Minibinder design against a HicB family protein

The target is a HicB family protein from Actinomycetota.

Target sequence: MKTYQASVERDGKFWLIHIPGIGVTQARHLRELDEMARDLVVAMTGETPDSFSLEVTTRLPEEVQEHLRKAAQLRAESSRTQSEAAAEIRIAARQLVDAGLPLRDVGKLLGVSYQRAHQLAS

Starting minibinder: SEEERRLIAEIARLVEALGPSNKYARHYRRFAERLAREPGEGIGSLRIAIEILEEELERVRAA

The predicted pose of the binder on its target:
Amino acid sequence: MKTYQASVERDGKFWLIHIPGIGVTQARHLRELDEMARDLVVAMTGETPDSFSLEVTTRLPEEVQEHLRKAAQLRAESSRTQSEAAAEIRIAARQLVDAGLPLRDVGKLLGVSYQRAHQLAS
Amino acid sequence: SEEERRLIAEIARLVEALGPSNKYARHYRRFAERLAREPGEGIGSLRIAIEILEEELERVRAA
């Protein structure tokens, strides 16, 4: 089964679809990419739509990709930092319980509900 | 835009030069007709289409 490579990039109001060795076509919306690319291959090769595979690569401007990478990095850092804070609070809650404080007072000191303090010390 | 219309007209000329039985001409005729109805400043795809048609025309003439 033959696999065609389709590169996709923004081009005015369209998504430009280029299949090297085959041709170029357009889609207005990303959901149309597979249909439009298959129509192009069928038109130029005569193959049936189900007889080949497409590998689609969508190309974004490099500056946009840099922003997306930074956003992903920041989200990962935020998730890690939140997990670290949660771990520290659990340690604090357990130490206060081990020191003999009632859970109501532990919750007040940590700024959480009684139920949350119970969960943290478990 | 004027650039989009100019490129569509160039595709039409190349399609005519290839003739109605050429599969590149058939595909890009429909492409150009669609864009004449619903333009969208797809300058990159128009330029690539022209390059493809020019290469096919050159190949046909060399054969």
């Amino acid at each position: 089964m033959k696999t065609y490579q389709a590169s996709v990039e923004r081009d005015g109001k369209f998504w430009l679809i280029h299949i090297p060795g085959i041709g170029v076509t357009q889609a207005r919306h990303l959901r149309e990419l597979d249909e439009m690319a298959r129509d192009l291959v069928v038109a130029m090769t005569g193959e049936t739509p189900d007889s080949f595979s497409l590998e689609v690569t969508t190309r974004l401007p490099e500056e946009v990709q840099e922003h997306l990478r930074k956003a992903a990095q920041l989200r990962a850092e935020s998730s890690r930092t939140q997990s670290e804070a949660a771990a520290e609070i659990r340690i604090a809650a357990r130490q206060l319980v081990d020191a003999g404080l009632p859970l109501r007072d532990v919750g007040k000191l940590l700024g959480v509900s009684y139920q949350r303090a119970h969960q943290l010390a478990s | 835009s004027e650039e989009e219309r100019r490129l569509i007209a160039e595709i039409a000329r190349l399609v005519e030069a290839l003739g109605p039985s050429n599969k590149y001409a058939r595909h890009y005729r429909r492409f150009a007709e669609r864009l004449a109805r619903e333009p969208g400043e797809g300058i990159g795809s128009l330029r690539i289409a022209i390059e493809i048609l020019e290469e096919e025309l050159e190949r046909v003439r060399a054969a």

All structures and binding effects described here come from computation, and none has been measured.

Trial 1 changes the binder's K to D at position 23 and F to L at position 31, and the variant is predicted to bind far worse. In the starting design, K23 hydrogen bonds to the backbone of target M44 and lies against that residue, while F31 rests on target T25 and Q26. The variant cannot be placed reliably on the target, and neither mutation can be singled out.

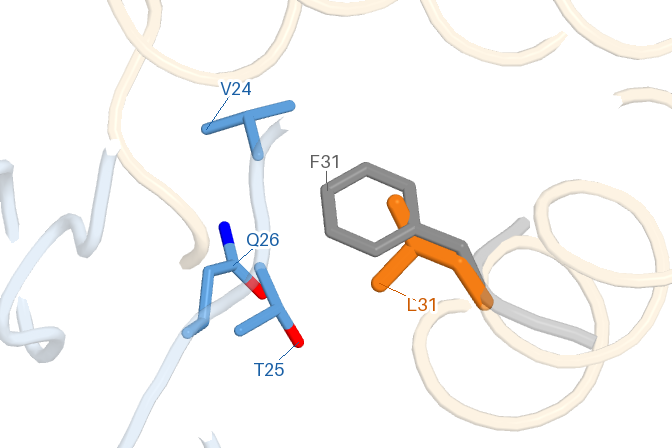
F to L at position 31, overlaid on the earlier pose near target V24, T25 and Q26, with the old side chain gray, the new one orange and target residues blue. In every panel, a dashed line is a polar contact in that particular model; the text follows the consensus of the predictions, so the two can differ.

Trial 2 combines E to D at position 41 with G to N at position 44 and is predicted to strengthen binding. Loop position 41 only grazes target D11 and G12 with either side chain. In helix 3, N44 keeps glycine's backbone hydrogen bond to D11 and adds packing against it, though that alone need not explain the gain. Both mutations enter the running best.

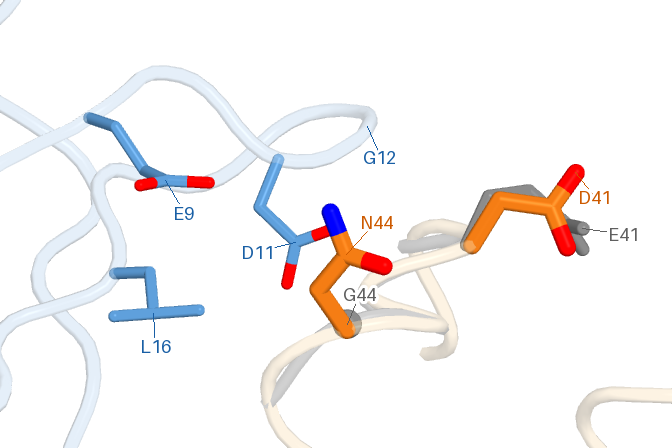
G to N at position 44 and E to D at position 41, with target E9, D11, G12 and L16.

In trial 3, K to M at position 23 is predicted to weaken binding greatly. Methionine still lies against target M44 but has no donor for the hydrogen bond to its backbone. The polar tip of lysine therefore seems to supply something that packing alone cannot.

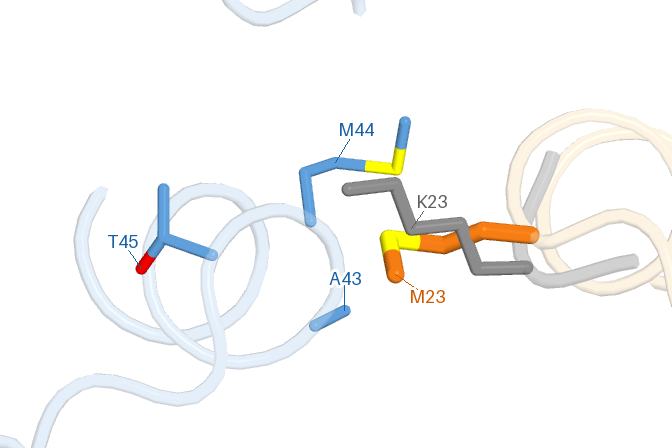
K to M at position 23, with target A43, M44 and T45.

With R to D at position 34, trial 4 is predicted to bind worse. In the running best, R34 reaches from helix 2 to hydrogen bond with target Q26. Aspartate, probably too short for this and opposite in charge, makes no lasting contact with the target.

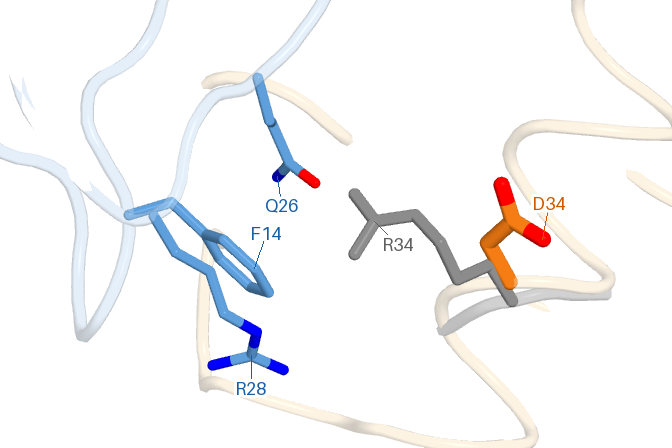
R to D at position 34, with target F14, Q26 and R28.

Trial 5 pairs K to D at position 23 with S to L at position 45. The variant is predicted to bind far worse and has no dependable placement. Besides removing lysine, it replaces a helix 3 serine that hydrogen bonds to target D11 and Q26 and nestles against L16 and Q26. Either loss could be responsible.

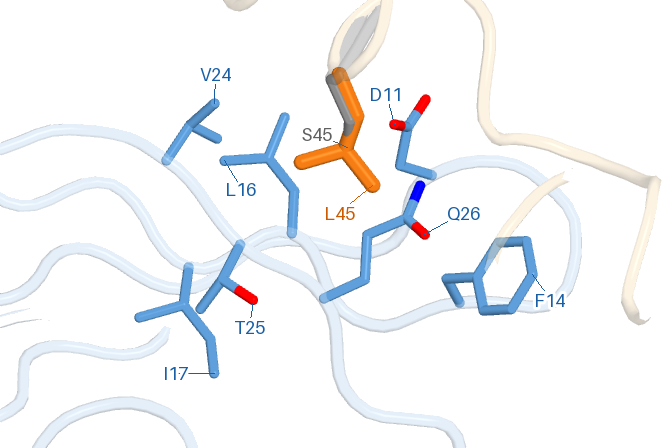
S to L at position 45, overlaid on the earlier pose near target D11, F14, L16, I17, V24, T25 and Q26.

L to N at position 35, in trial 6, is predicted to strengthen binding. This helix 2 leucine lies against target F14 and Q26. Asparagine keeps the F14 contact and hydrogen bonds to Q26, suggesting that the glutamine's amide favors a polar partner here. N35 is carried forward.

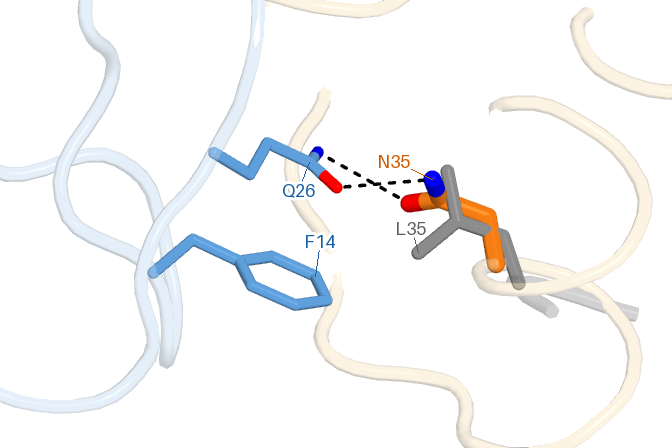
L to N at position 35, with target F14 and Q26.

Trial 7 reverts N to G at position 44 and is predicted to bind about as well as the running best. The packing on target D11 disappears, but the backbone hydrogen bond remains. The asparagine side chain thus appears dispensable, which hints that D41 contributes to the gain in trial 2, although its contacts do not show how. N44 stays.

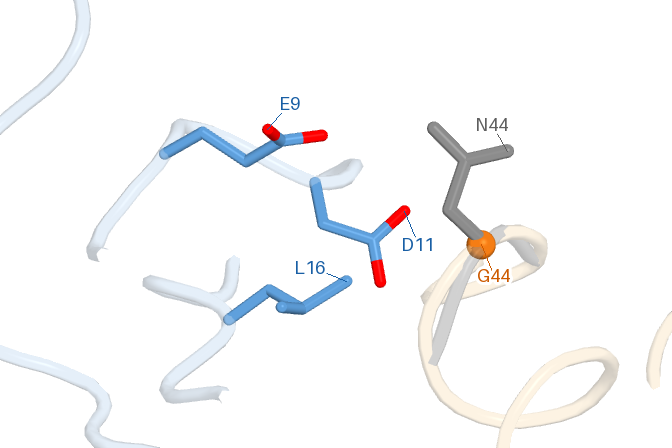
N to G at position 44, with target E9, D11 and L16.

Trial 8 introduces S to P at position 45, which is predicted to weaken binding severely and leaves the binder's placement uncertain. Serine bonds to target D11 through both backbone and side chain, and also bonds to Q26. Proline has neither a backbone NH nor a hydroxyl, so it probably cannot sustain this network.

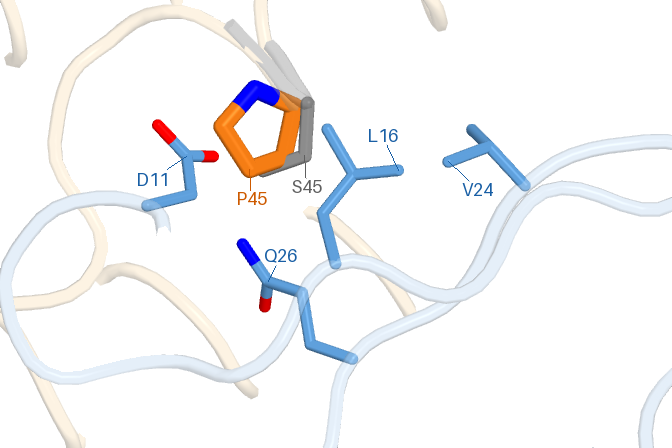
S to P at position 45, overlaid on the earlier pose near target D11, L16, V24 and Q26.

Trial 9, with R to K at position 30 and F to W at position 31, is predicted to bind far worse. The faint contact of R30 with target A43 is gone. W31 covers target V24 as well as T25 and Q26, but the binder's S45 no longer packs on target L16. The larger ring may shift the fit, though the two mutations are not tested apart.

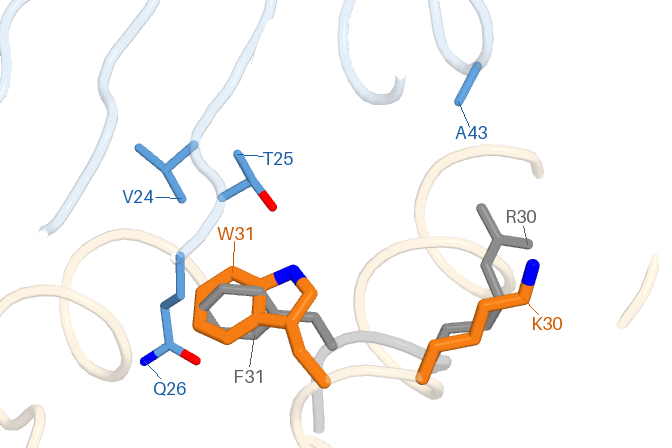
F to W at position 31 and R to K at position 30, with target V24, T25, Q26 and A43.

In trial 10, N to Q at position 35 and E to D at position 38 together are predicted to weaken binding. Q35 still hydrogen bonds to target Q26, but packs on that residue in place of F14. In the loop, D38 preserves both the backbone hydrogen bond and the salt bridge to target R28. With the polar bonds intact, the contacts offer no clear explanation.

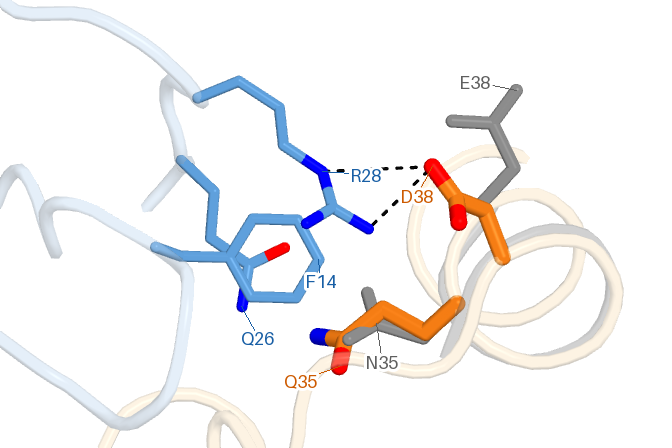
N to Q at position 35 and E to D at position 38, with target F14, Q26 and R28.

For trial 11, K to R at position 23 is predicted to leave binding essentially unchanged. Arginine reproduces the packing on target M44 and the hydrogen bond to its backbone. Set beside methionine, this suggests that the position needs a long, positively charged donor. The running best keeps K23.

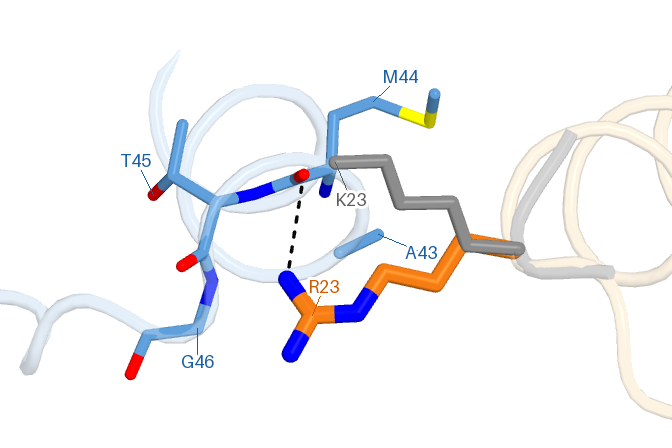
K to R at position 23, with target A43, M44, T45 and G46.

Trial 12 changes H to Y at position 27, and the variant is predicted to bind better. The helix 2 histidine hydrogen bonds to the backbone of target V24 and touches L40 and M44. Tyrosine bonds to T25 instead and spreads across T25, L40, A43 and M44, while the binder's Y28 gains contact with M44. The larger ring likely fills the space between the target's strand and helix more fully. Y27 joins the running best.

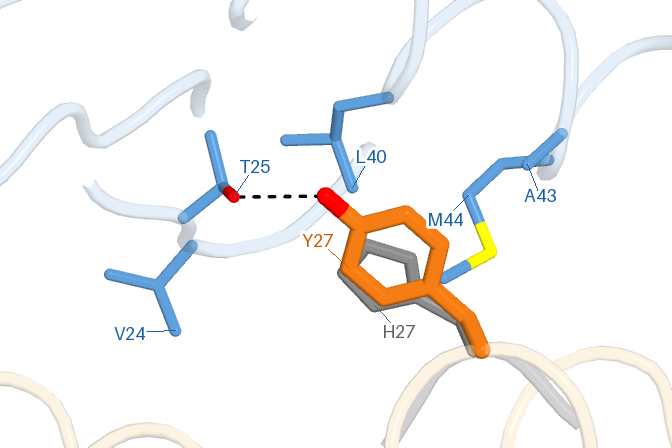
H to Y at position 27, with target V24, T25, L40, A43 and M44.

I to L at position 48, in trial 13, is predicted to make little difference to binding. In the running best, this helix 3 isoleucine rests on target V24, and leucine reaches L16 as well. Either shape seems to suit this hydrophobic patch, and I48 is retained.

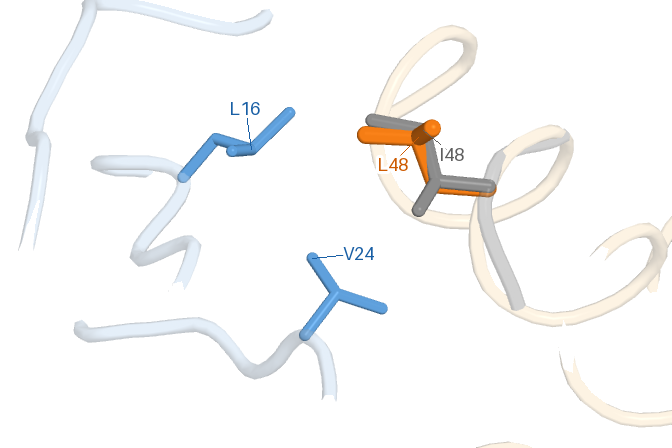
I to L at position 48, with target L16 and V24.

Trial 14 makes Y to L at position 27 and is predicted to bind much worse. Leucine touches only target M44, giving up the T25 hydrogen bond and the packing on T25, L40 and A43. The binder's Y28 also loses M44, although I48 picks up target L16. Both histidine and tyrosine offer a ring and a hydrogen bond to the strand, and hydrophobicity alone appears a poor substitute.

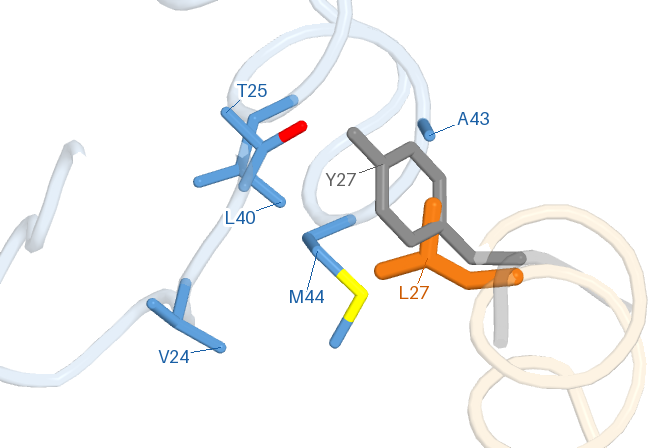
Y to L at position 27, with target V24, T25, L40, A43 and M44.

Trial 15 combines G to L at position 40 with S to L at position 45 and is predicted to weaken binding sharply. L40 trades glycine's backbone hydrogen bond with target K13 for packing on F14. L45 keeps its backbone bond to D11 and packs more widely, but loses the side-chain bonds to D11 and Q26. Binder N44 gains a bond to D11, while N35, E38 and I43 lose hydrogen bonds to target Q26, R28 and D11, respectively. The added bulk probably disturbs this polar network, though neither mutation is isolated.

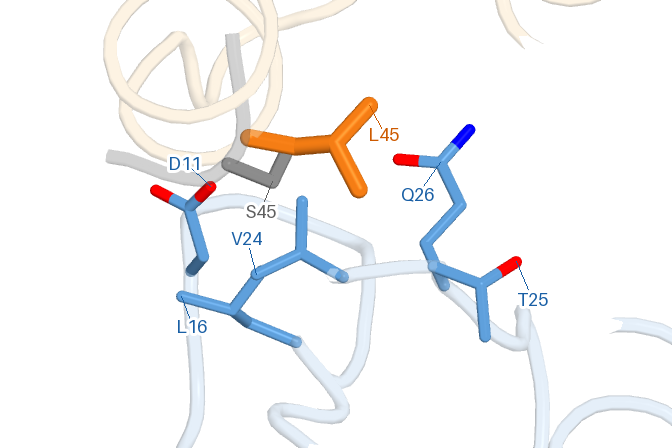
S to L at position 45, with target D11, L16, V24, T25 and Q26.

With K to F at position 23, trial 16 is predicted to bind far worse. The ring only brushes target A43 and M44 and cannot donate the hydrogen bond to the M44 backbone. As with methionine, the missing donor is a likely cause.

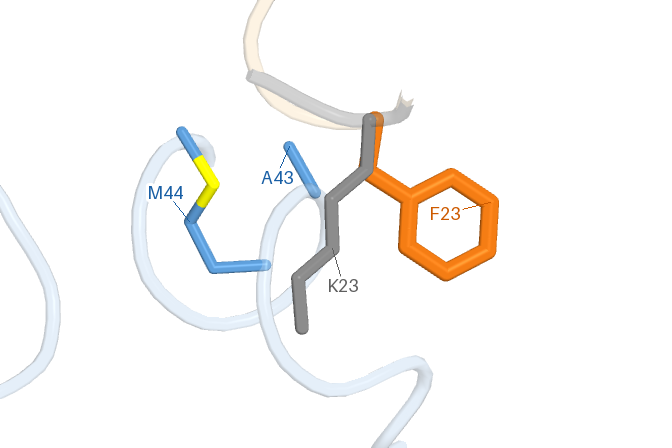
K to F at position 23, with target A43 and M44.

The best design overall comes from trial 12 and carries H to Y at position 27, L to N at position 35, E to D at position 41 and G to N at position 44. It is predicted to bind far better than the starting design, with a confidently modelled interface.

Final sequence: SEEERRLIAEIARLVEALGPSNKYARYYRRFAERNAREPGDGINSLRIAIEILEEELERVRAA

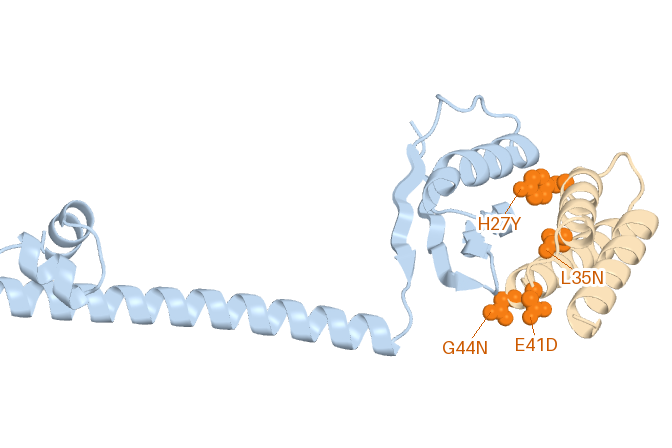
The final complex, with the target pale blue, the binder pale orange and side chains that differ from the start as orange spheres.

Against this target, the predictions favor a long, basic donor at binder position 23, lysine or arginine, to reach the backbone of target M44. They favor tyrosine at 27, bonding to target T25 and covering L40, A43 and M44, with binder Y24 and Y28 also lying on M44. Around target Q26, the preferred binder residues are asparagine at 35, arginine over aspartate at 34, and a small, polar serine at 45 that also bonds to target D11. Binder F31, E38 and G40 are worth keeping for their contacts with target T25 and Q26, R28, and K13, respectively, though none is varied alone. Position 44 accepts glycine or asparagine, and 48 accepts isoleucine or leucine. The predictions argue against nonpolar residues at 23, leucine at 27, proline at 45 and, less certainly, extra bulk at 31, 40 or 45.